# Substitutions in a nanobody directed at a Hypocreales EthD domain-containing protein

Target, EthD domain-containing protein: MSYVVTVLYPHREGATFDHKYYLDKHMPLVDRHWKPAGLQKWEIVDFDFSADGKAPQFSVAAVLTWKDEESSKAALAGPGGAEIVGDIVKFSSEQPIIIAGRLAATG

Starting nanobody (VHH): QVQLQESGGGLVQAGGSLRLSCAVSGSISSIYLNGWYRQAPGKQREFVASIFSDGSTVYRDSVKGRFTISRDNAKNTVYLQMNSLKPEDTAVYYCNALALAYSPGDGGGNYWGQGTQVTVSS

Modelled complex:
Amino acid sequence: MSYVVTVLYPHREGATFDHKYYLDKHMPLVDRHWKPAGLQKWEIVDFDFSADGKAPQFSVAAVLTWKDEESSKAALAGPGGAEIVGDIVKFSSEQPIIIAGRLAATG
Amino acid sequence: QVQLQESGGGLVQAGGSLRLSCAVSGSISSIYLNGWYRQAPGKQREFVASIFSDGSTVYRDSVKGRFTISRDNAKNTVYLQMNSLKPEDTAVYYCNALALAYSPGDGGGNYWGQGTQVTVSS
Repeated sequence: MSYVVTVLYPHREGATFDHKYYLDKHMPLVDRHWKPAGLQKWEIVDFDFSADGKAPQFSVAAVLTWKDEESSKAALAGPGGAEIVGDIVKFSSEQPIIIAGRLAATG
Repeated sequence: QVQLQESGGGLVQAGGSLRLSCAVSGSISSIYLNGWYRQAPGKQREFVASIFSDGSTVYRDSVKGRFTISRDNAKNTVYLQMNSLKPEDTAVYYCNALALAYSPGDGGGNYWGQGTQVTVSS
């Protein structure tokens, strides 16, 4: 059963996010470690709209679809996980919020 | 900054048990993953077990059913209970913590202890 890990980078005044580094360096690092470990796809969302008329609460999301929960947790716990999480400081001033769950439905 | 101190290693006969402890201090509220790794002479360091902040655990296949990782939040201590030990388990065991740290030069919040020797005799 597919398992989806969503990484949310908070938006706030003064926050920085280096999109070029993220796509040119960080995501290839993710591919190298996690695609072989069961990561099926990743999708990056750059938020630019909030229905309440305010700045979005988050600036960027990474949506990571894994083969199953076991694979996702094993990959995050392994040495690739330490390297990938340790790389976040190079592109984001903000600590991400990480939430995850099973893919319950598609339409 | 996080500091890790392992203890509990030693010499044990095959089939025996040991309990490793890892005392965690410093900025511990940002830690989301604690783990144990091991390194035998002439081999690469390998994953053993991890525990997430929600209590879920991951184990290397070769230790499943024999090893148990746990965490005592009141004591800020991570444990590795090792049962049914085999000579192949002989290694230096390292405690690890991953934190969502936000500091330049912090290495991204990846912290290691100094290691504790476990020797399993046949």

The target site comprised helical residues between Glu69 and Val89, loop residues Gln95 and Pro96, and strand residue Ile98. Both chains are numbered sequentially, without an antibody numbering scheme. All structures and binding changes were computed, not observed experimentally.

Each candidate was made from, and compared with, the best design so far, initially the starting nanobody, which could not be placed reliably on the target. Substitutions always refer to the binder.

## Val58Asp/Ala101Gln

Introduced into the starting binder, Val58Asp/Ala101Gln was a predicted setback for binding. It added a charge to CDR2 and a polar amide to CDR3. Neither design had a reliable pose, so contacts offered no explanation.

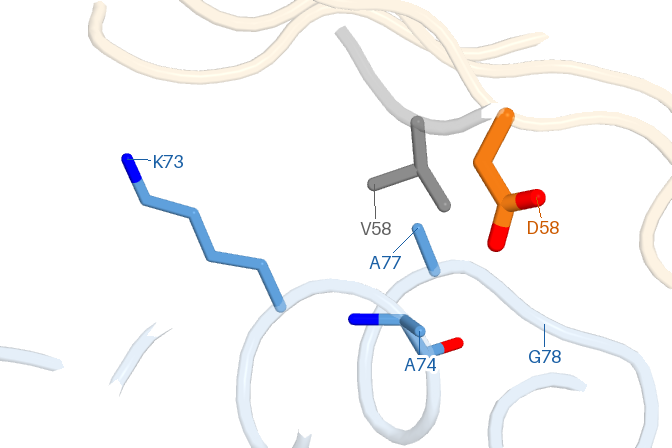
Val58Asp with target Lys73, Ala74, Ala77 and Gly78, showing the old side chain in gray, the new one in orange and target residues in blue. In every panel, a dashed line is a polar contact in that particular model; the text counts only contacts that most of the models share.

## Ser30Leu/Phe52Lys

For Ser30Leu/Phe52Lys, the prediction was reduced binding. CDR1 gained a hydrophobic side chain and CDR2 exchanged an aromatic ring for a positive charge, but the binding geometry remained unresolved.

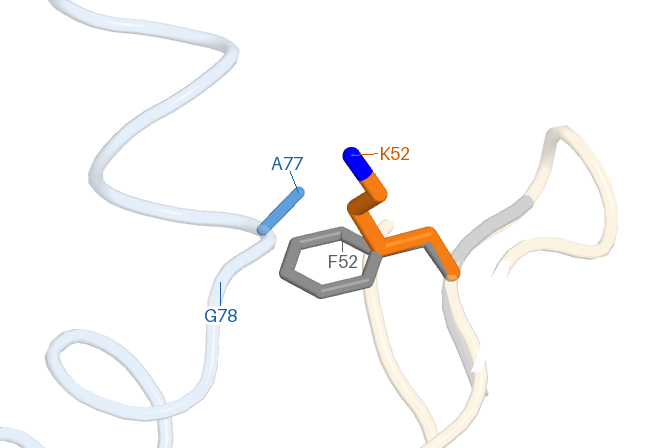
Phe52Lys with target Ala77 and Gly78, the old binder superimposed on the new pose.

## Ser56Phe/Ala101Pro

With Ser56Phe/Ala101Pro in place, predicted binding was stronger, and a defined pose emerged. Phe56 in CDR2 lay against target Glu69 and Lys73, whose methylene groups can support an aromatic ring. Pro101 in CDR3 contacted target Val89 and made a backbone hydrogen bond to Gln95. Ring packing and a stiffer loop may both have helped. The pair was carried forward.

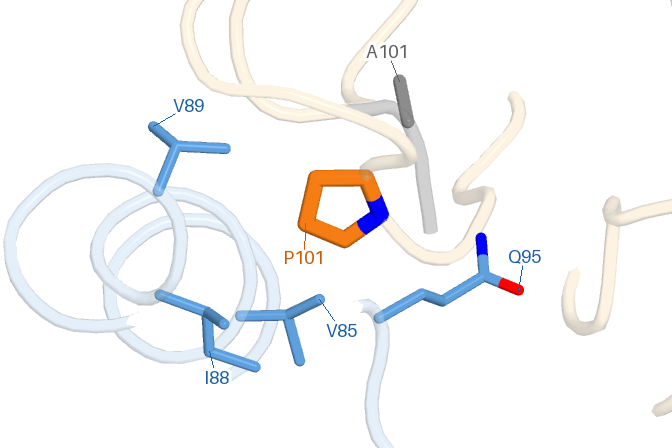
Ala101Pro with target Val85, Ile88, Val89 and Gln95.

## Pro101Trp/Asn110Leu

The binder bearing Pro101Trp/Asn110Leu was predicted to engage the target about as tightly as the best design so far. Trp101 lost the proline's contacts and formed no lasting replacements. Also in CDR3, Leu110 rested on target Ala82 and Val85, whereas asparagine had only grazed Ala82. Loss and gain may have cancelled, and neither substitution was kept.

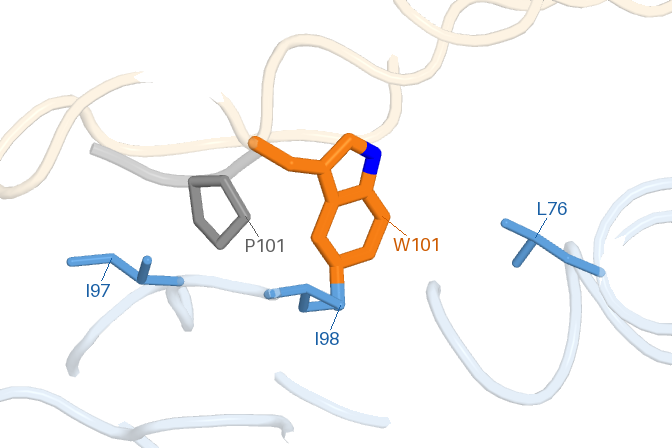
Pro101Trp with target Leu76, Ile97 and Ile98, the old binder superimposed on the new pose.

## Tyr102Thr/Gly108Thr

Tyr102Thr/Gly108Thr, both in CDR3, made the modelled binder neither tighter nor looser. Thr102 preserved the contact with target Gln95, suggesting that it did not require a ring. Thr108 firmed up a marginal contact with target Gly86 without evident benefit. The pair was not retained.

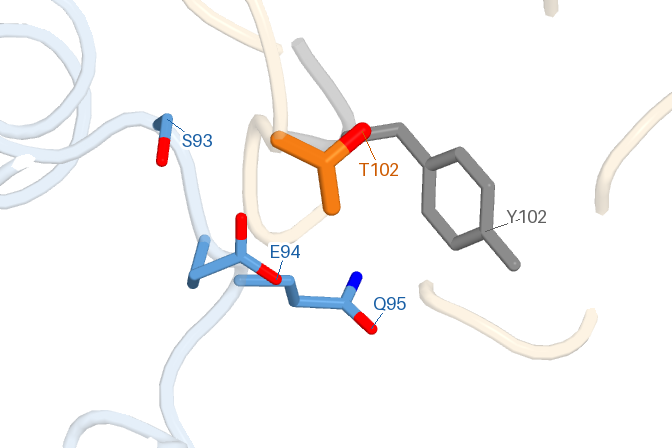
Tyr102Thr with target Ser93, Glu94 and Gln95.

## Phe56Ser/Gly108Ser

Phe56Ser/Gly108Ser was a setback for computed binding. Ser56 replaced the ring's packing against target Glu69 and Lys73 with a hydrogen bond to Lys73, while Ser108 only brushed target Ala82 and Gly86. An exposed hydrogen bond, which competes with water, was plausibly a poor exchange for buried surface.

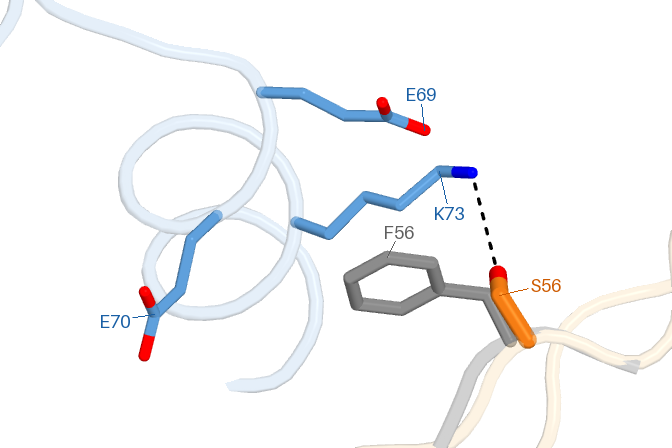
Phe56Ser with target Glu69, Glu70 and Lys73.

## Phe56Lys/Pro101Asn

The prediction for Phe56Lys/Pro101Asn was greatly reduced binding, with no reliable pose. Both rings that had accompanied the first defined interface were removed, one from beside target Glu69 and Lys73, the other from beside Val89. The nearby glutamates evidently did not suffice to anchor a lysine in this candidate.

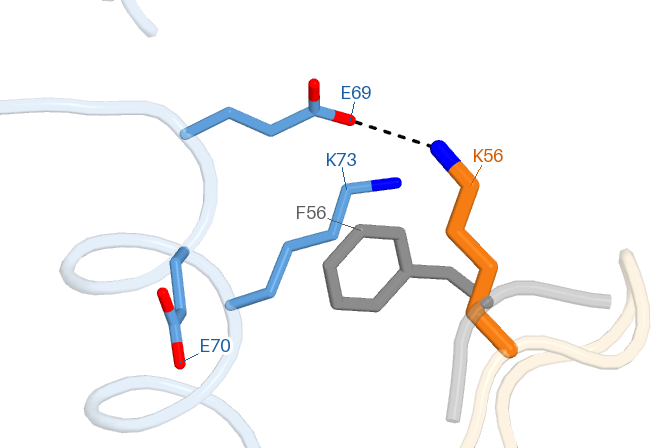
Phe56Lys with target Glu69, Glu70 and Lys73.

## Tyr32Leu/Leu33Phe

With Tyr32Leu/Leu33Phe in CDR1, predicted binding was much stronger than for the best design so far. Leu32 kept the tyrosine's contacts with target Leu76 and Val85. Phe33 reached target Leu76 as well as Ala77, which alone had met the leucine, and binder Leu100 gained a contact with target Pro96. The redistributed bulk probably fitted this nonpolar surface more closely. Both substitutions were carried forward.

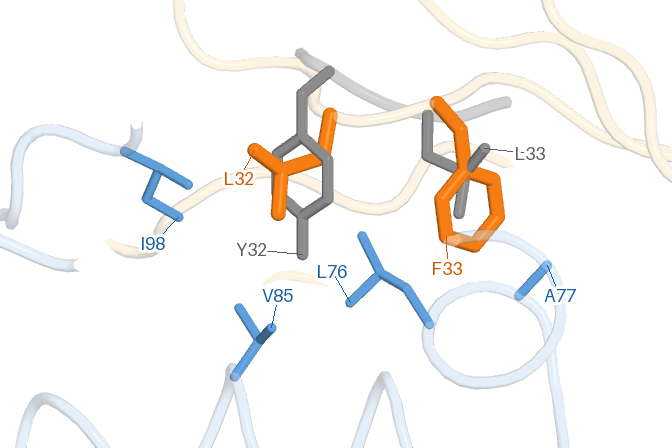
Tyr32Leu/Leu33Phe with target Leu76, Ala77, Val85 and Ile98.

## Phe52Ser/Tyr102Leu

The binder bearing Phe52Ser/Tyr102Leu was predicted to engage the target far less tightly, in a shifted pose. Phe52 had covered target Lys73 and Leu76, whereas serine merely skimmed Ala77. Residue 102 moved from target Gln95 to Val85 and Ile88, and binder Val58 met target Gly78. Binder Tyr37 lost its hydrogen bond to the target Ala77 backbone, and binder Asp54 its salt bridge to Lys73. Removing the ring may have unseated CDR2.

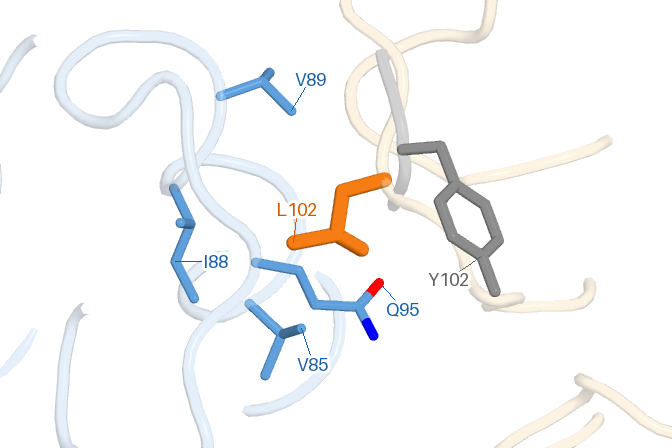
Tyr102Leu with target Val85, Ile88, Val89 and Gln95.

## Asn34Thr/Val58Leu

Asn34Thr/Val58Leu made the modelled binder tighter, and was carried forward. The local contacts did not explain this: residue 34 in CDR1 made no persistent contact in either form, and Leu58, like valine, met target Lys73 and Ala74. CDR3 may have settled differently, since binder Leu98 gained target Gly81 and Pro101 gained Ile88, while Tyr102 drew back from Gln95.

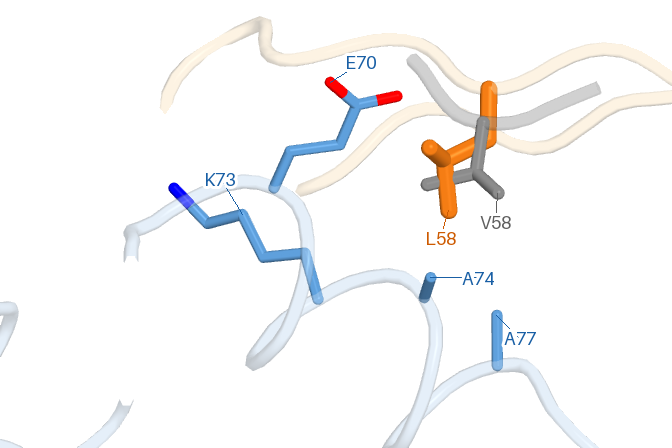
Val58Leu with target Glu70, Lys73, Ala74 and Ala77.

## Phe33Leu/Leu58Ala

Phe33Leu/Leu58Ala was a large setback for predicted binding. Leu33 still reached target Leu76 and Ala77, but Ala58 no longer held Lys73 or Ala74. A new backbone hydrogen bond between binder Leu100 and target Gln95 did not compensate. Both substitutions shrank hydrophobic side chains, presumably leaving the helix less well covered.

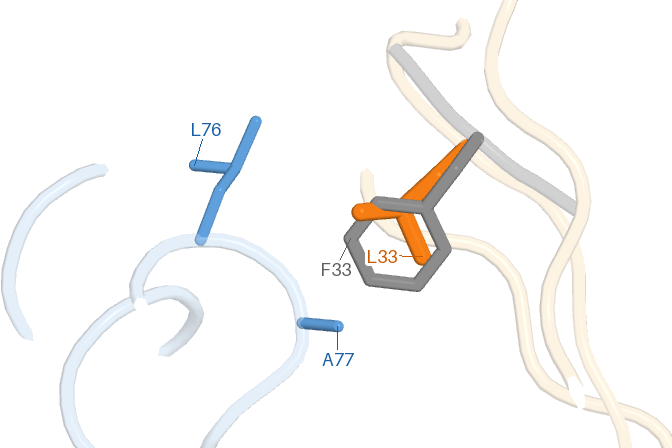
Phe33Leu with target Leu76 and Ala77.

## Phe33Leu/Asp54Gly

For Phe33Leu/Asp54Gly, the prediction was reduced binding. Leu33 again retained the ring's contact partners. Gly54 in CDR2 removed both the salt bridge to target Lys73 and an unfavorable approach to Glu69, and binder Leu100 lost target Ile98. The salt bridge may have outweighed the repulsion, although the smaller residue 33 could also have been responsible.

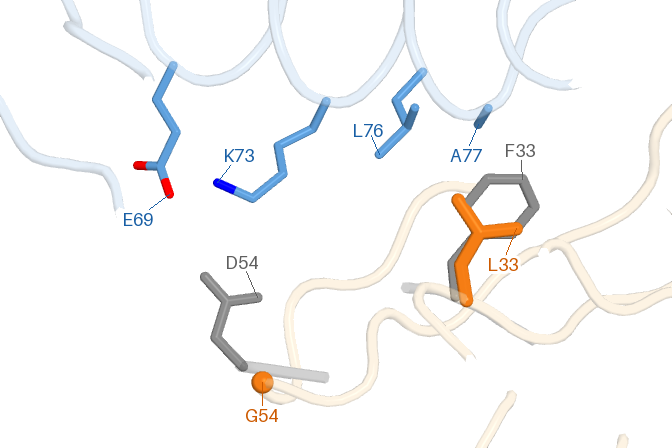
Phe33Leu/Asp54Gly with target Glu69, Lys73, Leu76 and Ala77.

## Phe56Glu/Leu100Arg

With Phe56Glu/Leu100Arg in place, computed binding was much weaker and the pose became uncertain. Phe56 had lain across target Glu69, Glu70 and Lys73, and Leu100 in CDR3 across Gln95, Pro96 and Ile98. Glutamate probably faced repulsion from the acidic pair, while arginine had no countercharge among the leucine's partners.

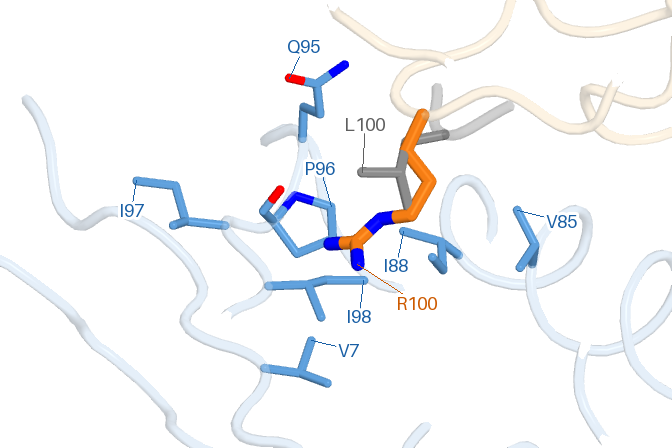
Leu100Arg with target Val85, Ile88, Gln95, Pro96 and Ile98, the candidate superimposed on the earlier design's pose.

## Phe33Glu/Phe52Arg

The binder bearing Phe33Glu/Phe52Arg was predicted to engage the target far less tightly and could not be placed reliably. The two rings had shared target Leu76, with Phe33 also contacting Ala77 and Phe52 contacting Lys73. Burying charges there would probably be costly, and arginine might also repel Lys73.

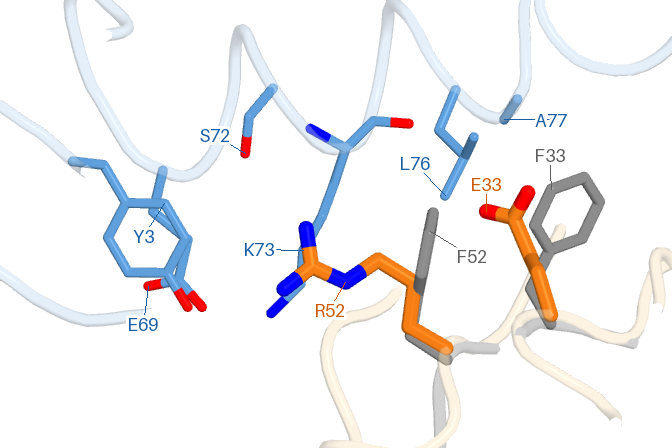
Phe33Glu/Phe52Arg with target Glu69, Lys73, Leu76 and Ala77, the candidate superimposed on the earlier design's pose.

## Leu100Tyr/Tyr102His

Leu100Tyr/Tyr102His made the modelled binder much looser. Tyr100 kept target Gln95 and Ile98 but lost Pro96, and binder Pro101 lost its backbone hydrogen bond to Gln95. His102, like the tyrosine before it, only grazed Gln95. The bulkier residue 100 may have pushed CDR3 out of register.

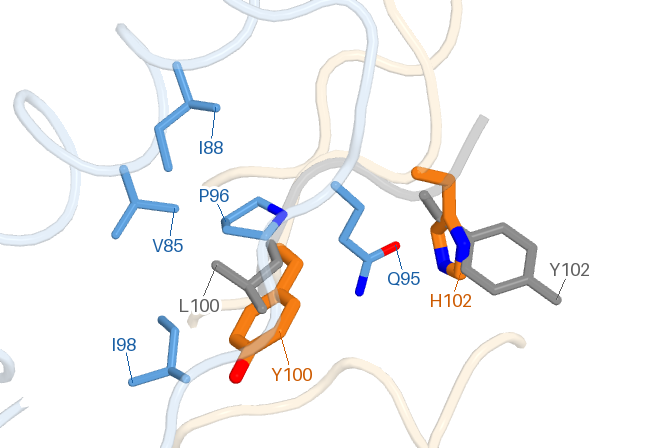
Leu100Tyr/Tyr102His with target Val85, Ile88, Gln95, Pro96 and Ile98.

## Phe56Asp/Leu98Phe

Phe56Asp/Leu98Phe was a large setback for computed binding. Asp56 formed a salt bridge with target Lys73, but gave up the ring's packing against Glu69 and Glu70 and brought a like charge near Glu69. Phe98 in CDR3 retained the leucine's partners, target Leu76, Gly81, Ala82 and Val85. However, binder Phe52, Leu58 and Asn110 lost target Leu76, Ala74 and Ala82, respectively. Repulsion, added bulk or both may have loosened the interface.

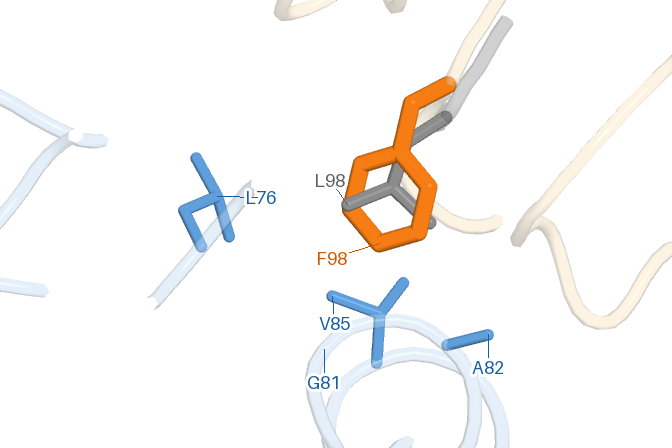
Leu98Phe with target Leu76, Gly81, Ala82 and Val85.

## Phe33Leu/Pro101Lys

The prediction for Phe33Leu/Pro101Lys was reduced binding. Leu33 still contacted target Leu76 and Ala77. Lys101 lost the proline's packing against target Ile88 and Val89 and its backbone hydrogen bond, keeping only a glancing contact with Gln95. A flexible, charged side chain seemed ill suited to that nonpolar patch, although its effect was not isolated.

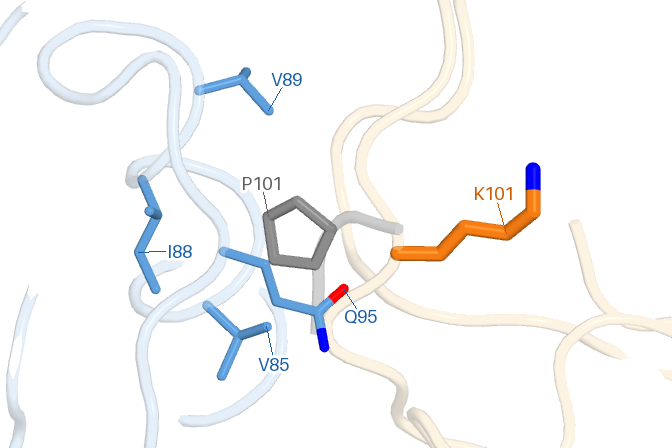
Pro101Lys with target Val85, Ile88, Val89 and Gln95.

## Leu32Gly/Leu100Arg

With Leu32Gly/Leu100Arg in place, predicted binding was much weaker, and no dependable pose remained. Glycine removed the side chain that had met target Leu76, while arginine replaced the leucine beside Gln95, Pro96 and Ile98. Losing two hydrophobic contact points at once probably left too little to hold the binder.

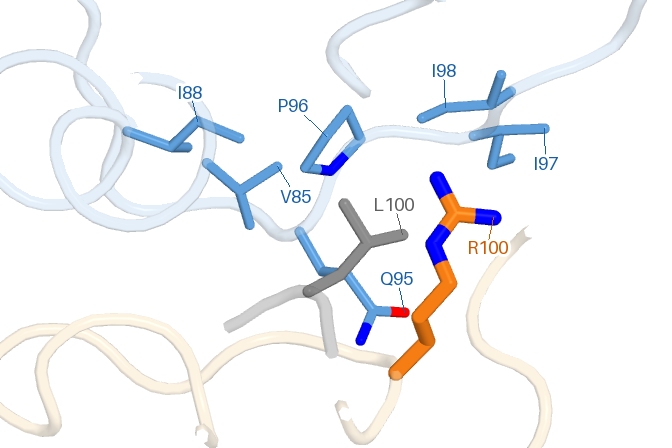
Leu100Arg with target Val85, Ile88, Gln95, Pro96 and Ile98, the candidate superimposed on the earlier design's pose.

## Final design

The best design overall carried Tyr32Leu/Leu33Phe/Asn34Thr/Ser56Phe/Val58Leu/Ala101Pro. It was predicted to bind far better than the starting nanobody, through a confidently modelled interface.

Final nanobody: QVQLQESGGGLVQAGGSLRLSCAVSGSISSILFTGWYRQAPGKQREFVASIFSDGFTLYRDSVKGRFTISRDNAKNTVYLQMNSLKPEDTAVYYCNALALPYSPGDGGGNYWGQGTQVTVSS

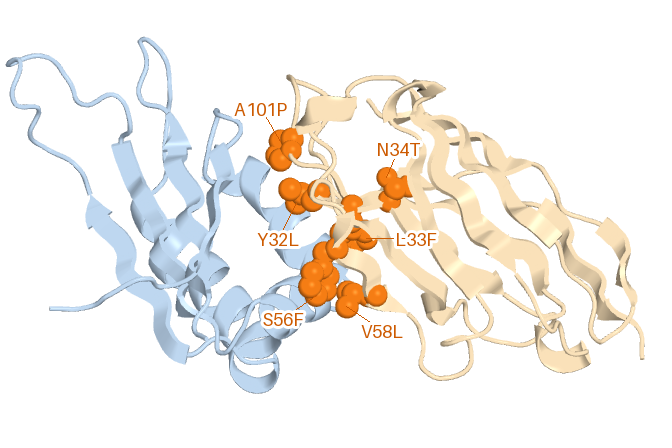
The whole final complex, with the target in pale blue, the binder in pale orange and side chains that differ from the start as orange spheres.

## What the predictions favored

Because substitutions came in pairs, preferences at single positions remain inferences. Overall, the predictions favored close hydrophobic packing from all three CDRs. Target Leu76 was central, contacted by binder Leu32, Phe33, Phe52 and Leu98. Phenylalanine was preferred at 33, as every candidate returning it to leucine fared worse.

Around target Glu69, Glu70, Lys73 and Ala74, the predictions favored aromatic rings at binder positions 52 and 56 and leucine at 58, with Asp54 supplying a salt bridge to Lys73. Even on this charged surface, no candidate with a polar or charged replacement for Phe56 matched the design it came from.

In CDR3, they favored moderately sized nonpolar residues: Leu98 against target Gly81, Ala82 and Val85, Leu100 against Gln95, Pro96 and Ile98, and Pro101 against Ile88 and Val89. Binder positions 102, 108 and 110 appeared more tolerant, and Trp101 was accommodated alongside Leu110. The changes to avoid, according to the predictions, were charges at binder positions 33, 52, 56, 100 and 101, very small residues at 32, 52 and 58, and possibly aromatic bulk at 98 and 100.